The target is the bacterial small ribosomal subunit protein uS8.

Target sequence: MDTIADMFSAIKNAISRRKDYVDVPSSKIKEAILELLKKEGYIRDWERLEGEGYKKGTQYTLRIHLKYLDSRKQESAIKGMVKVSKPGRRIYVPKHSMPYVQKGLGVAILSTDAGVLTDHQARKIGKGGEVIAYIW

Starting binder sequence: GDDEEEEDELKIRLVRIMFRLRYYIEQGLSEKYPALQAELKAARKKAKGELLKFVDHLEKKLREAMEEANQ

Structure prediction before any mutation:
Amino acid sequence: MDTIADMFSAIKNAISRRKDYVDVPSSKIKEAILELLKKEGYIRDWERLEGEGYKKGTQYTLRIHLKYLDSRKQESAIKGMVKVSKPGRRIYVPKHSMPYVQKGLGVAILSTDAGVLTDHQARKIGKGGEVIAYIW
Amino acid sequence: GDDEEEEDELKIRLVRIMFRLRYYIEQGLSEKYPALQAELKAARKKAKGELLKFVDHLEKKLREAMEEANQ
């Protein structure tokens, strides 16, 4: 299984080269994480590619459309990405964090019994979870 | 290994600091900033690579918040 860390490395490398996008092998957890990154404003979009060369029964390719804060691509929306190597202690999210007020501060991605969620989403449904990654 | 566990422990500590800083800023609890600053300073001594960049990021955001609170 491709790891989340491999996807993060691909994203970081593409950003350092000021690319508009990067392609990674698909997985359900990668898609879930990318959807969260899109909602939090860290990437512009993502899509599943089924173009030429695709064979049934193999992994799809996920195209990740990178987001920059300036036209010269000097400042990426993503400043850093870290995957936790082992599930850490369960973390319960503080109750009053407001959406979008401090979105540039960072976001944690949690594995919960309700699925893979951001800390924002986990707080809304009252779930704790194990931190699997964080982005800032 | 033991290094991996120590690094993961630091990662979780930094995420908790991020949550507290976000909460303190949103609630106007500026009196809490010095304790977070001390915790970040301690974390900096152990942080390397990407974790050091995260510490840098949180310290910058805390400084900005402290400056805004002094207005």

Every structure and binding outcome here is computed, and none has been measured.

What does E4Q/F19Y do to the starting binder, our first reference? In its first helix, Glu4 touches target Ser85, and Phe19 lies against target Ile91, Ala108 and Asp119.

Prediction: The pair is harmful. The mutant cannot be placed reliably on the target, so its contacts are unknown. A hydroxyl may be hard to bury at position 19, but the lost charge at position 4 could also matter.

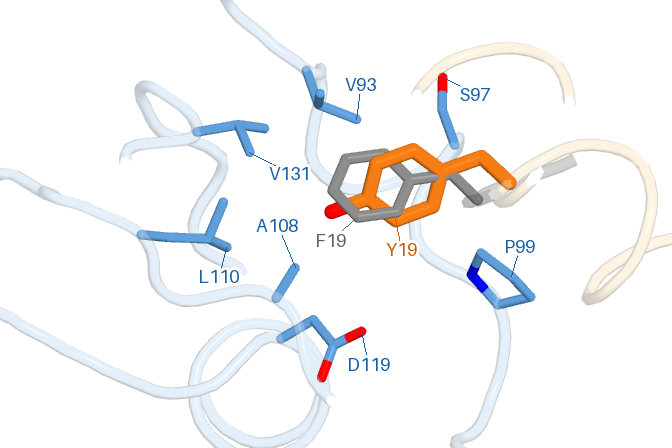
F19Y near target Val93, Pro99, Ala108 and Asp119, with the old side chain gray, the new one orange and target residues blue. In every panel, a dashed line is a polar contact in that particular model; the text follows the consensus of the predictions, so the two can differ.

How does D8Q/R16L compare? Binder Asp8 hydrogen-bonds to the backbone of target Ser85 and Lys86, while binder Arg16 touches target Ile91 and sits near the like-charged Arg89.

Prediction: The modelled interface is about as good as before, and the reference stays. Gln8 bonds to the backbone of target Val84, and Leu16 still meets Ile91. Any relief from charge repulsion may be offset by packing lost elsewhere.

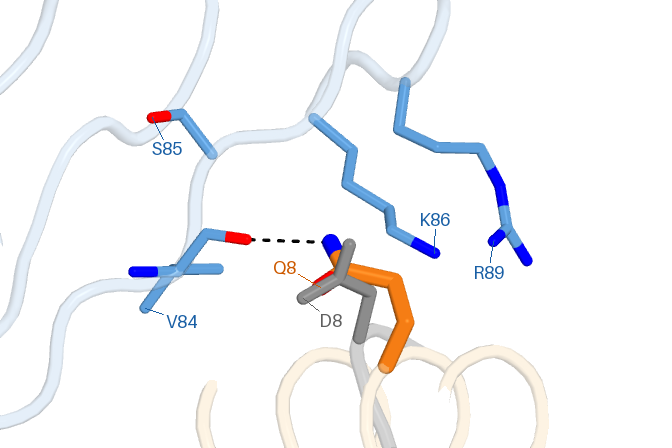
D8Q beside target Val84, Ser85, Lys86 and Arg89.

What happens with E4G/E9V? Binder Glu4 rests against target Ser85, and binder Glu9 only grazes target Arg89.

Prediction: The mutant underperforms in silico, with no dependable binding pose. Glycine and valine both favor helices less than glutamate does, and the swaps remove negative charge near a basic target loop. Either effect could contribute.

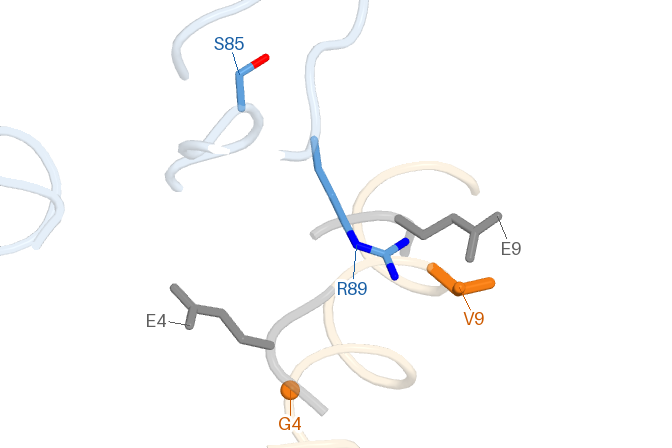
E4G/E9V with target Ser85 and Arg89.

What about M18F/F54R? Binder Met18 lies along target Leu105, Gly106 and Val107, and Phe54, in the binder's third helix, meets target Tyr134 and Trp136.

Prediction: The modelled interface deteriorates, and the binder's placement becomes uncertain. A rigid ring may crowd position 18, or a charge may be poorly suited to the hydrophobic site around position 54.

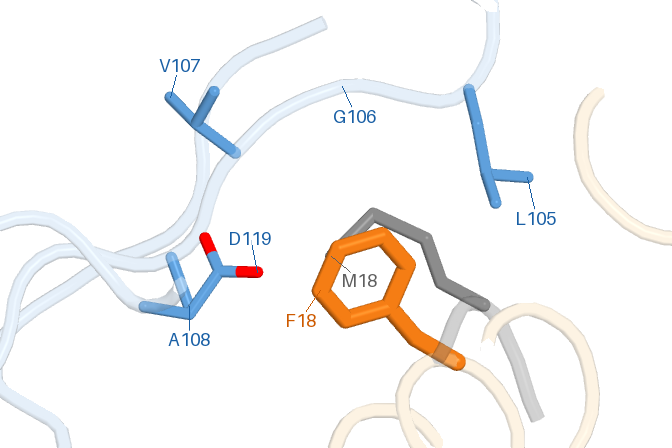
M18F near target Leu105, Gly106 and Val107.

How does E26D/F54M fare? Binder Glu26 brushes target His96, Met98, Val101 and Gln102, while binder Phe54 sits against target Tyr134 and Trp136.

Prediction: Computed affinity is much higher, and this mutant becomes the reference. Asp26 contacts target Tyr100, as binder Arg22 now does too. Met54 keeps both aromatic partners and adds target Val82. The shorter acid may fit the Tyr100 loop better, though the two mutations cannot be separated here.

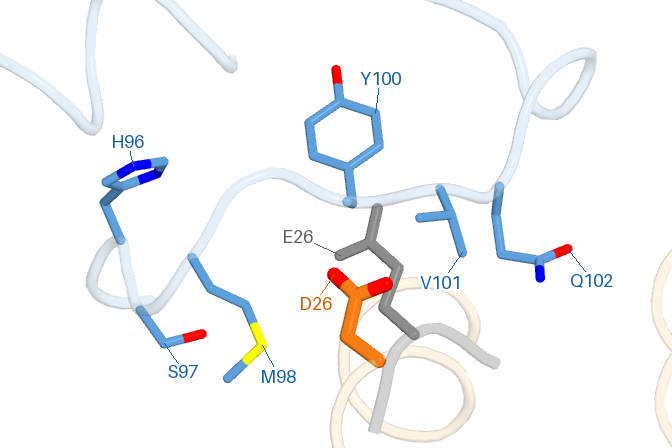
E26D beside target His96, Met98, Tyr100, Val101 and Gln102.

What follows from R22K/H57F? Binder Arg22 forms a salt bridge with target Asp119 and bonds to the Gly106 backbone, but lies near target Arg123. Binder His57 hydrogen-bonds to target Tyr134 and the backbone of Gly104 and Leu105, and touches Trp136.

Prediction: The mutant outperforms the reference in silico and replaces it. Lys22 keeps the Asp119 and Gly106 links, adds contacts with target Pro99, Val101 and Tyr134, and is no longer close to Arg123. Phe57 gives up the hydrogen bonds but stays against Leu105 and Trp136. Reduced repulsion and better hydrophobic packing are both plausible causes.

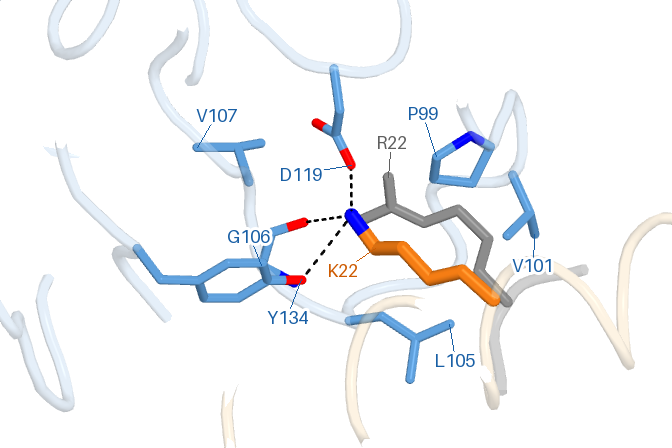
R22K among target Pro99, Val101, Gly106, Asp119 and Tyr134.

What is the effect of D8E/Y23R? Binder Asp8 now pairs with target Lys86 and touches Arg89, while binder Tyr23 makes only glancing contact with target His96, Ser97 and Pro99.

Prediction: The modelled interface improves, and both mutations enter the reference. Arg23 lies against Ser97 and hydrogen-bonds to its backbone, whereas Glu8 loses the salt bridge and scarcely reaches the target. Arginine's long, bond-donating side chain looks the likelier source of the gain, although it is not tested alone.

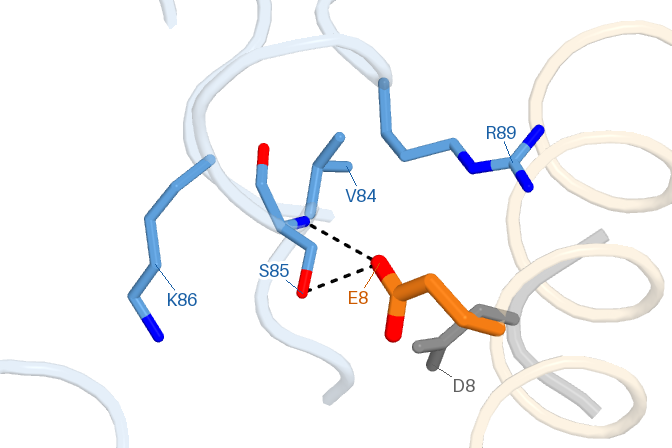
D8E near target Val84, Ser85, Lys86 and Arg89.

How does the binder respond to E9D/M54V? Its Glu9 now lies against target Arg89 in a salt bridge, and its Met54 contacts target Tyr134 and Trp136.

Prediction: Expected affinity is lower. Asp9 keeps the salt bridge without the packing, and Val54 reaches only Trp136. Binder Arg23 also loses its bond to target Ser97. The shorter side chains probably fill their sites less well.

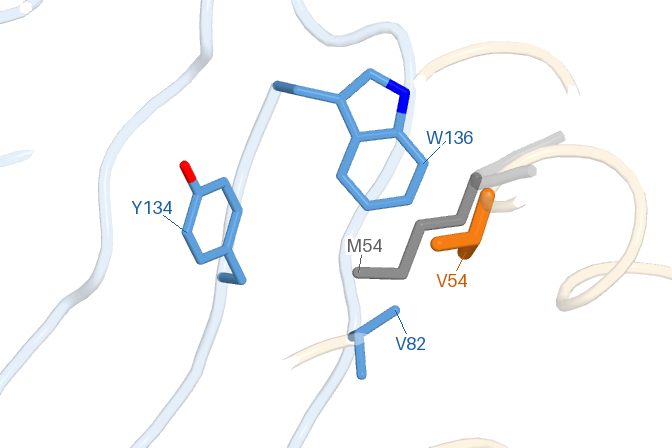
M54V with target Val82, Tyr134 and Trp136.

What does R16K/D56E change? Binder Arg16 touches target Ile91, and binder Asp56 has no lasting contact with the target.

Prediction: The pair is harmless but brings no clear gain, so the reference stands. Lys16 still touches Ile91, and Glu56 stays clear of the target. Both swaps preserve charge, which may explain why so little changes.

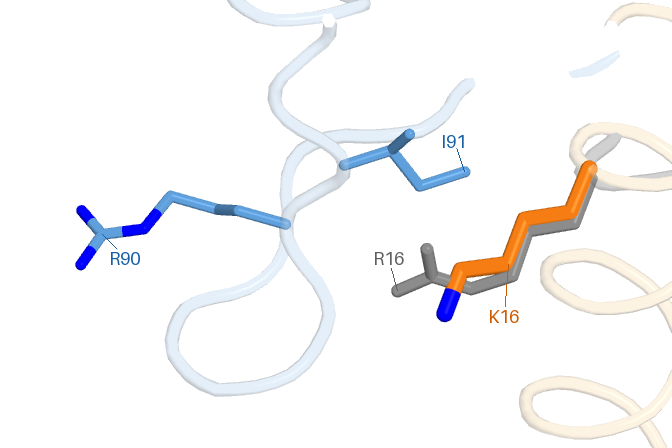
R16K beside target Arg90 and Ile91.

How about E9Y/K11Y? Binder Glu9 pairs with target Arg89, while binder Lys11 lies against target Val82 and hydrogen-bonds to the Lys83 backbone.

Prediction: This mutant underperforms in silico. Tyr9 still touches Arg89 and Tyr11 still touches Val82, but the salt bridge and backbone bond are gone. Packing alone apparently does not replace these polar links.

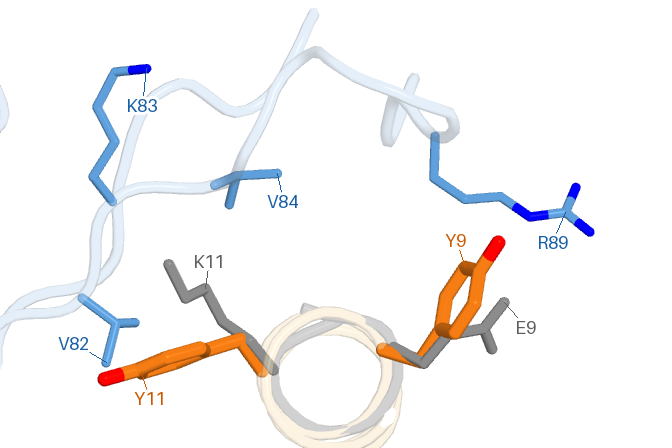
E9Y/K11Y with target Val82, Lys83, Val84 and Arg89.

What comes of D26Y/F57W? Binder Asp26 now hydrogen-bonds to the backbone of target Tyr100 and Val101, and binder Phe57 rests on target Leu105 and Trp136.

Prediction: The modelled interface deteriorates sharply. Tyr26 touches Tyr100 without the backbone bonds, and Trp57 keeps only Trp136. Binder Lys22 and Ile25 shift from target Val101 to Gln102. The bulkier rings may disturb the fit, and tyrosine lacks the compact carboxylate that suits backbone NH groups.

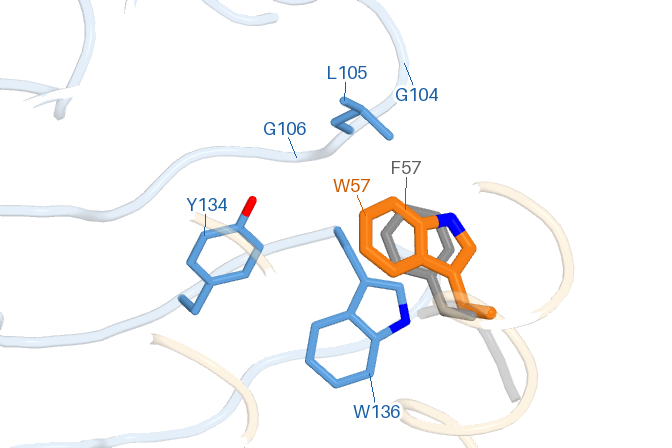
F57W near target Leu105, Tyr134 and Trp136.

And D26L/F57Q? These again replace binder Asp26, bonded to the target's Tyr100 and Val101 backbone, and binder Phe57, next to target Leu105 and Trp136.

Prediction: The pair is very harmful, and no trustworthy pose emerges. Leucine's side chain cannot accept hydrogen bonds, and glutamine offers little hydrophobic surface, so either site could be responsible.

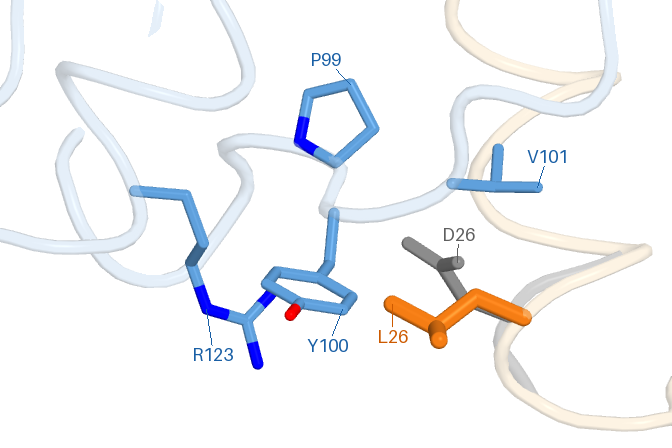
D26L, overlaid on the reference's pose, near target Pro99, Tyr100, Val101 and Arg123.

Where does R16K/P34K lead? Binder Arg16 contacts target Ile91, while Pro34, in the binder's second helix, makes no consistent target contact.

Prediction: Computed affinity is essentially unchanged, and the reference is kept. Neither lysine holds a steady contact, which suggests that position 16's contact with Ile91 is dispensable.

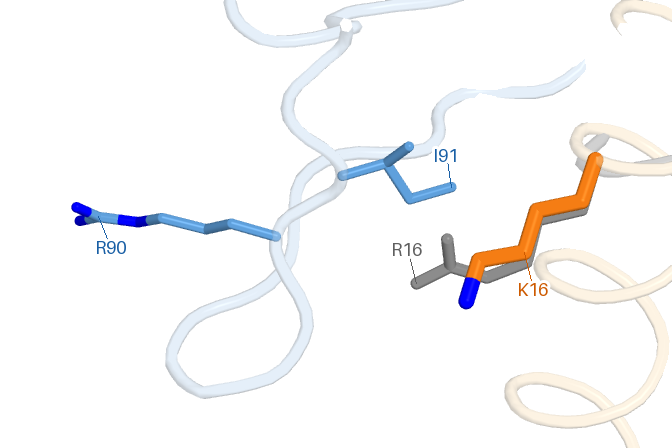
R16K with target Arg90 and Ile91.

What does K22M/K61S do? Binder Lys22 bonds to target Asp119 and the Gly106 backbone, while binder Lys61 bonds to the target's Gly104 backbone and touches Leu105.

Prediction: Expected affinity is far lower. Met22 touches target Pro99 and Leu105 but forms neither polar link, and Ser61 hardly reaches Leu105. Salt bridges from binder Glu50 to target Lys12 and from binder Glu68 to target Lys103 also vanish. Losing the lysines' charged tips probably loosens the wider interface.

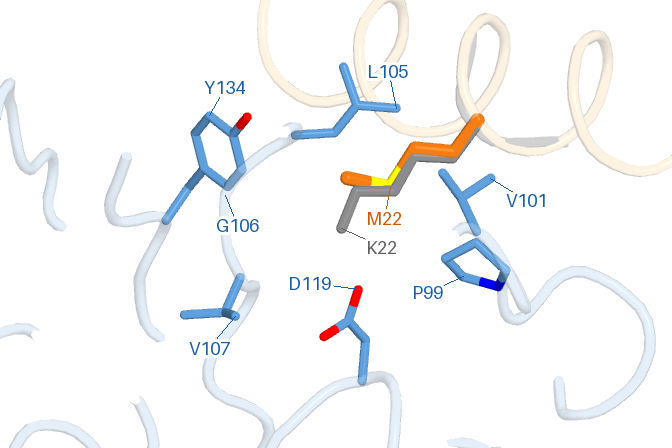
K22M among target Pro99, Leu105, Gly106 and Asp119.

How does F19Y/F57I perform? Binder Phe19 now nestles among target Val93, Pro99, Ala108 and Val131, and binder Phe57 meets target Leu105 and Trp136.

Prediction: It underperforms badly in silico, leaving the pose unresolved. Both mutants carrying Tyr19 fare poorly, consistent with a nonpolar pocket that disfavors a hydroxyl. Each has a second mutation, however, and here branched Ile57 may be a poor substitute for a flat ring.

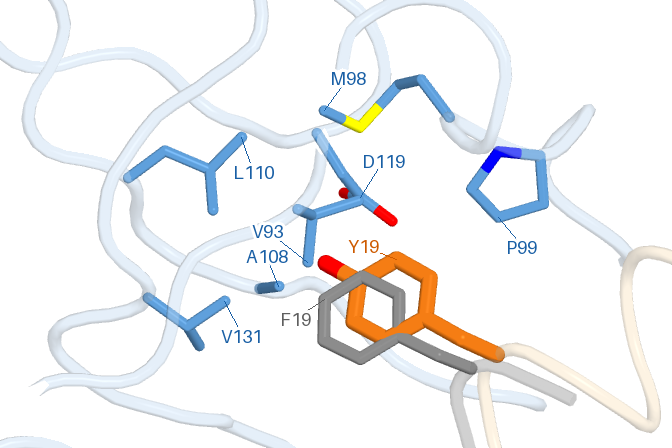
F19Y among target Val93, Pro99, Ala108 and Val131.

What is the result of K41A/M54F? Lys41, in the binder's second helix, has no stable target contact, and binder Met54 lies against target Tyr134 and Trp136.

Prediction: The pair is harmless, with no clear advantage, and is not carried forward. Phe54 contacts both aromatic residues and target Val82, although binder Arg23 loses its backbone bond. Since phenylalanine serves about as well as methionine here, the earlier gain from E26D/F54M may owe more to Asp26.

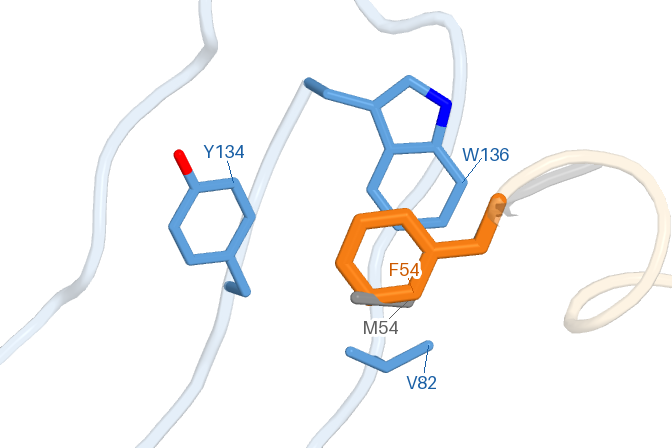
M54F with target Val82, Tyr134 and Trp136.

What happens with M18S/K61P? Binder Met18 now touches target Tyr134, and binder Lys61 lies against target Leu105 and bonds to the Gly104 backbone.

Prediction: The modelled interface deteriorates greatly. Ser18 and Pro61 keep the Tyr134 and Leu105 contacts, but the Gly104 bond is lost, along with several contacts elsewhere. Proline probably distorts the third helix, and serine offers less hydrophobic surface than methionine.

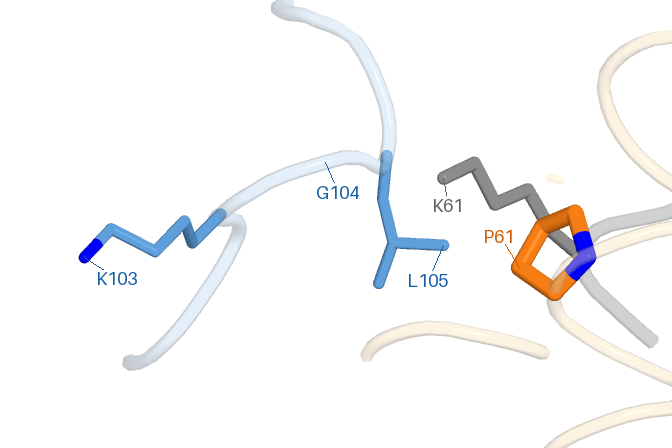
K61P beside target Lys103, Gly104 and Leu105.

The best design overall carries D8E/R22K/Y23R/E26D/F54M/H57F. It far outperforms the starting binder in silico, and its interface is predicted with confidence.

Final binder sequence: GDDEEEEEELKIRLVRIMFRLKRYIDQGLSEKYPALQAELKAARKKAKGELLKMVDFLEKKLREAMEEANQ

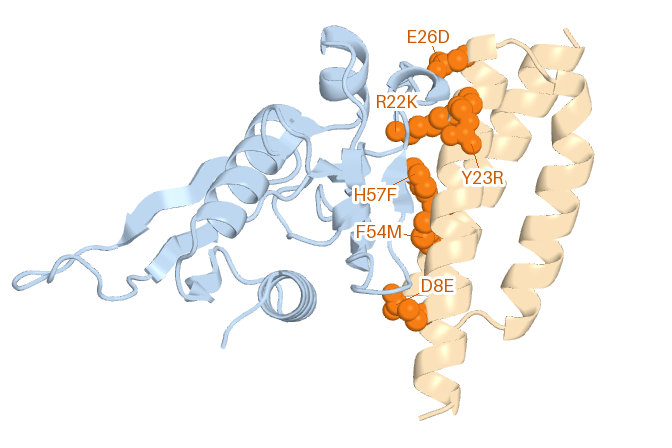
The final complex, with the target pale blue, the binder pale orange and side chains that differ from the start as orange spheres.

What does this target want from a binder? Because mutations come in pairs, preferences at single positions are inferences. The predictions favor hydrophobic contacts from the binder's first and third helices: Phe19 in the pocket of target Val93, Pro99, Ala108 and Val131, Met18 against target Tyr134, methionine or phenylalanine at 54 against target Tyr134 and Trp136, and Phe57 against target Leu105 and Trp136.

Around these, they favor well-placed polar groups. Binder Lys22 pairs with target Asp119, and binder Glu9 with target Arg89. Binder Asp26 bonds to the target backbone at Tyr100 and Val101, while binder Lys11, Arg23 and Lys61 bond to it at Lys83, Ser97 and Gly104, respectively. Binder Glu50 and Glu68 add salt bridges but are never varied. Binder positions 8, 16, 34, 41 and 56 appear tolerant of the changes tried.

The predictions argue against tyrosine at 19, arginine or valine at 54, tryptophan, glutamine or isoleucine at 57, phenylalanine or serine at 18, and proline at 61. They also discourage trading the charged side chains at 9, 11, 22, 26 and 61 for neutral ones that keep some contact but lose the bonds.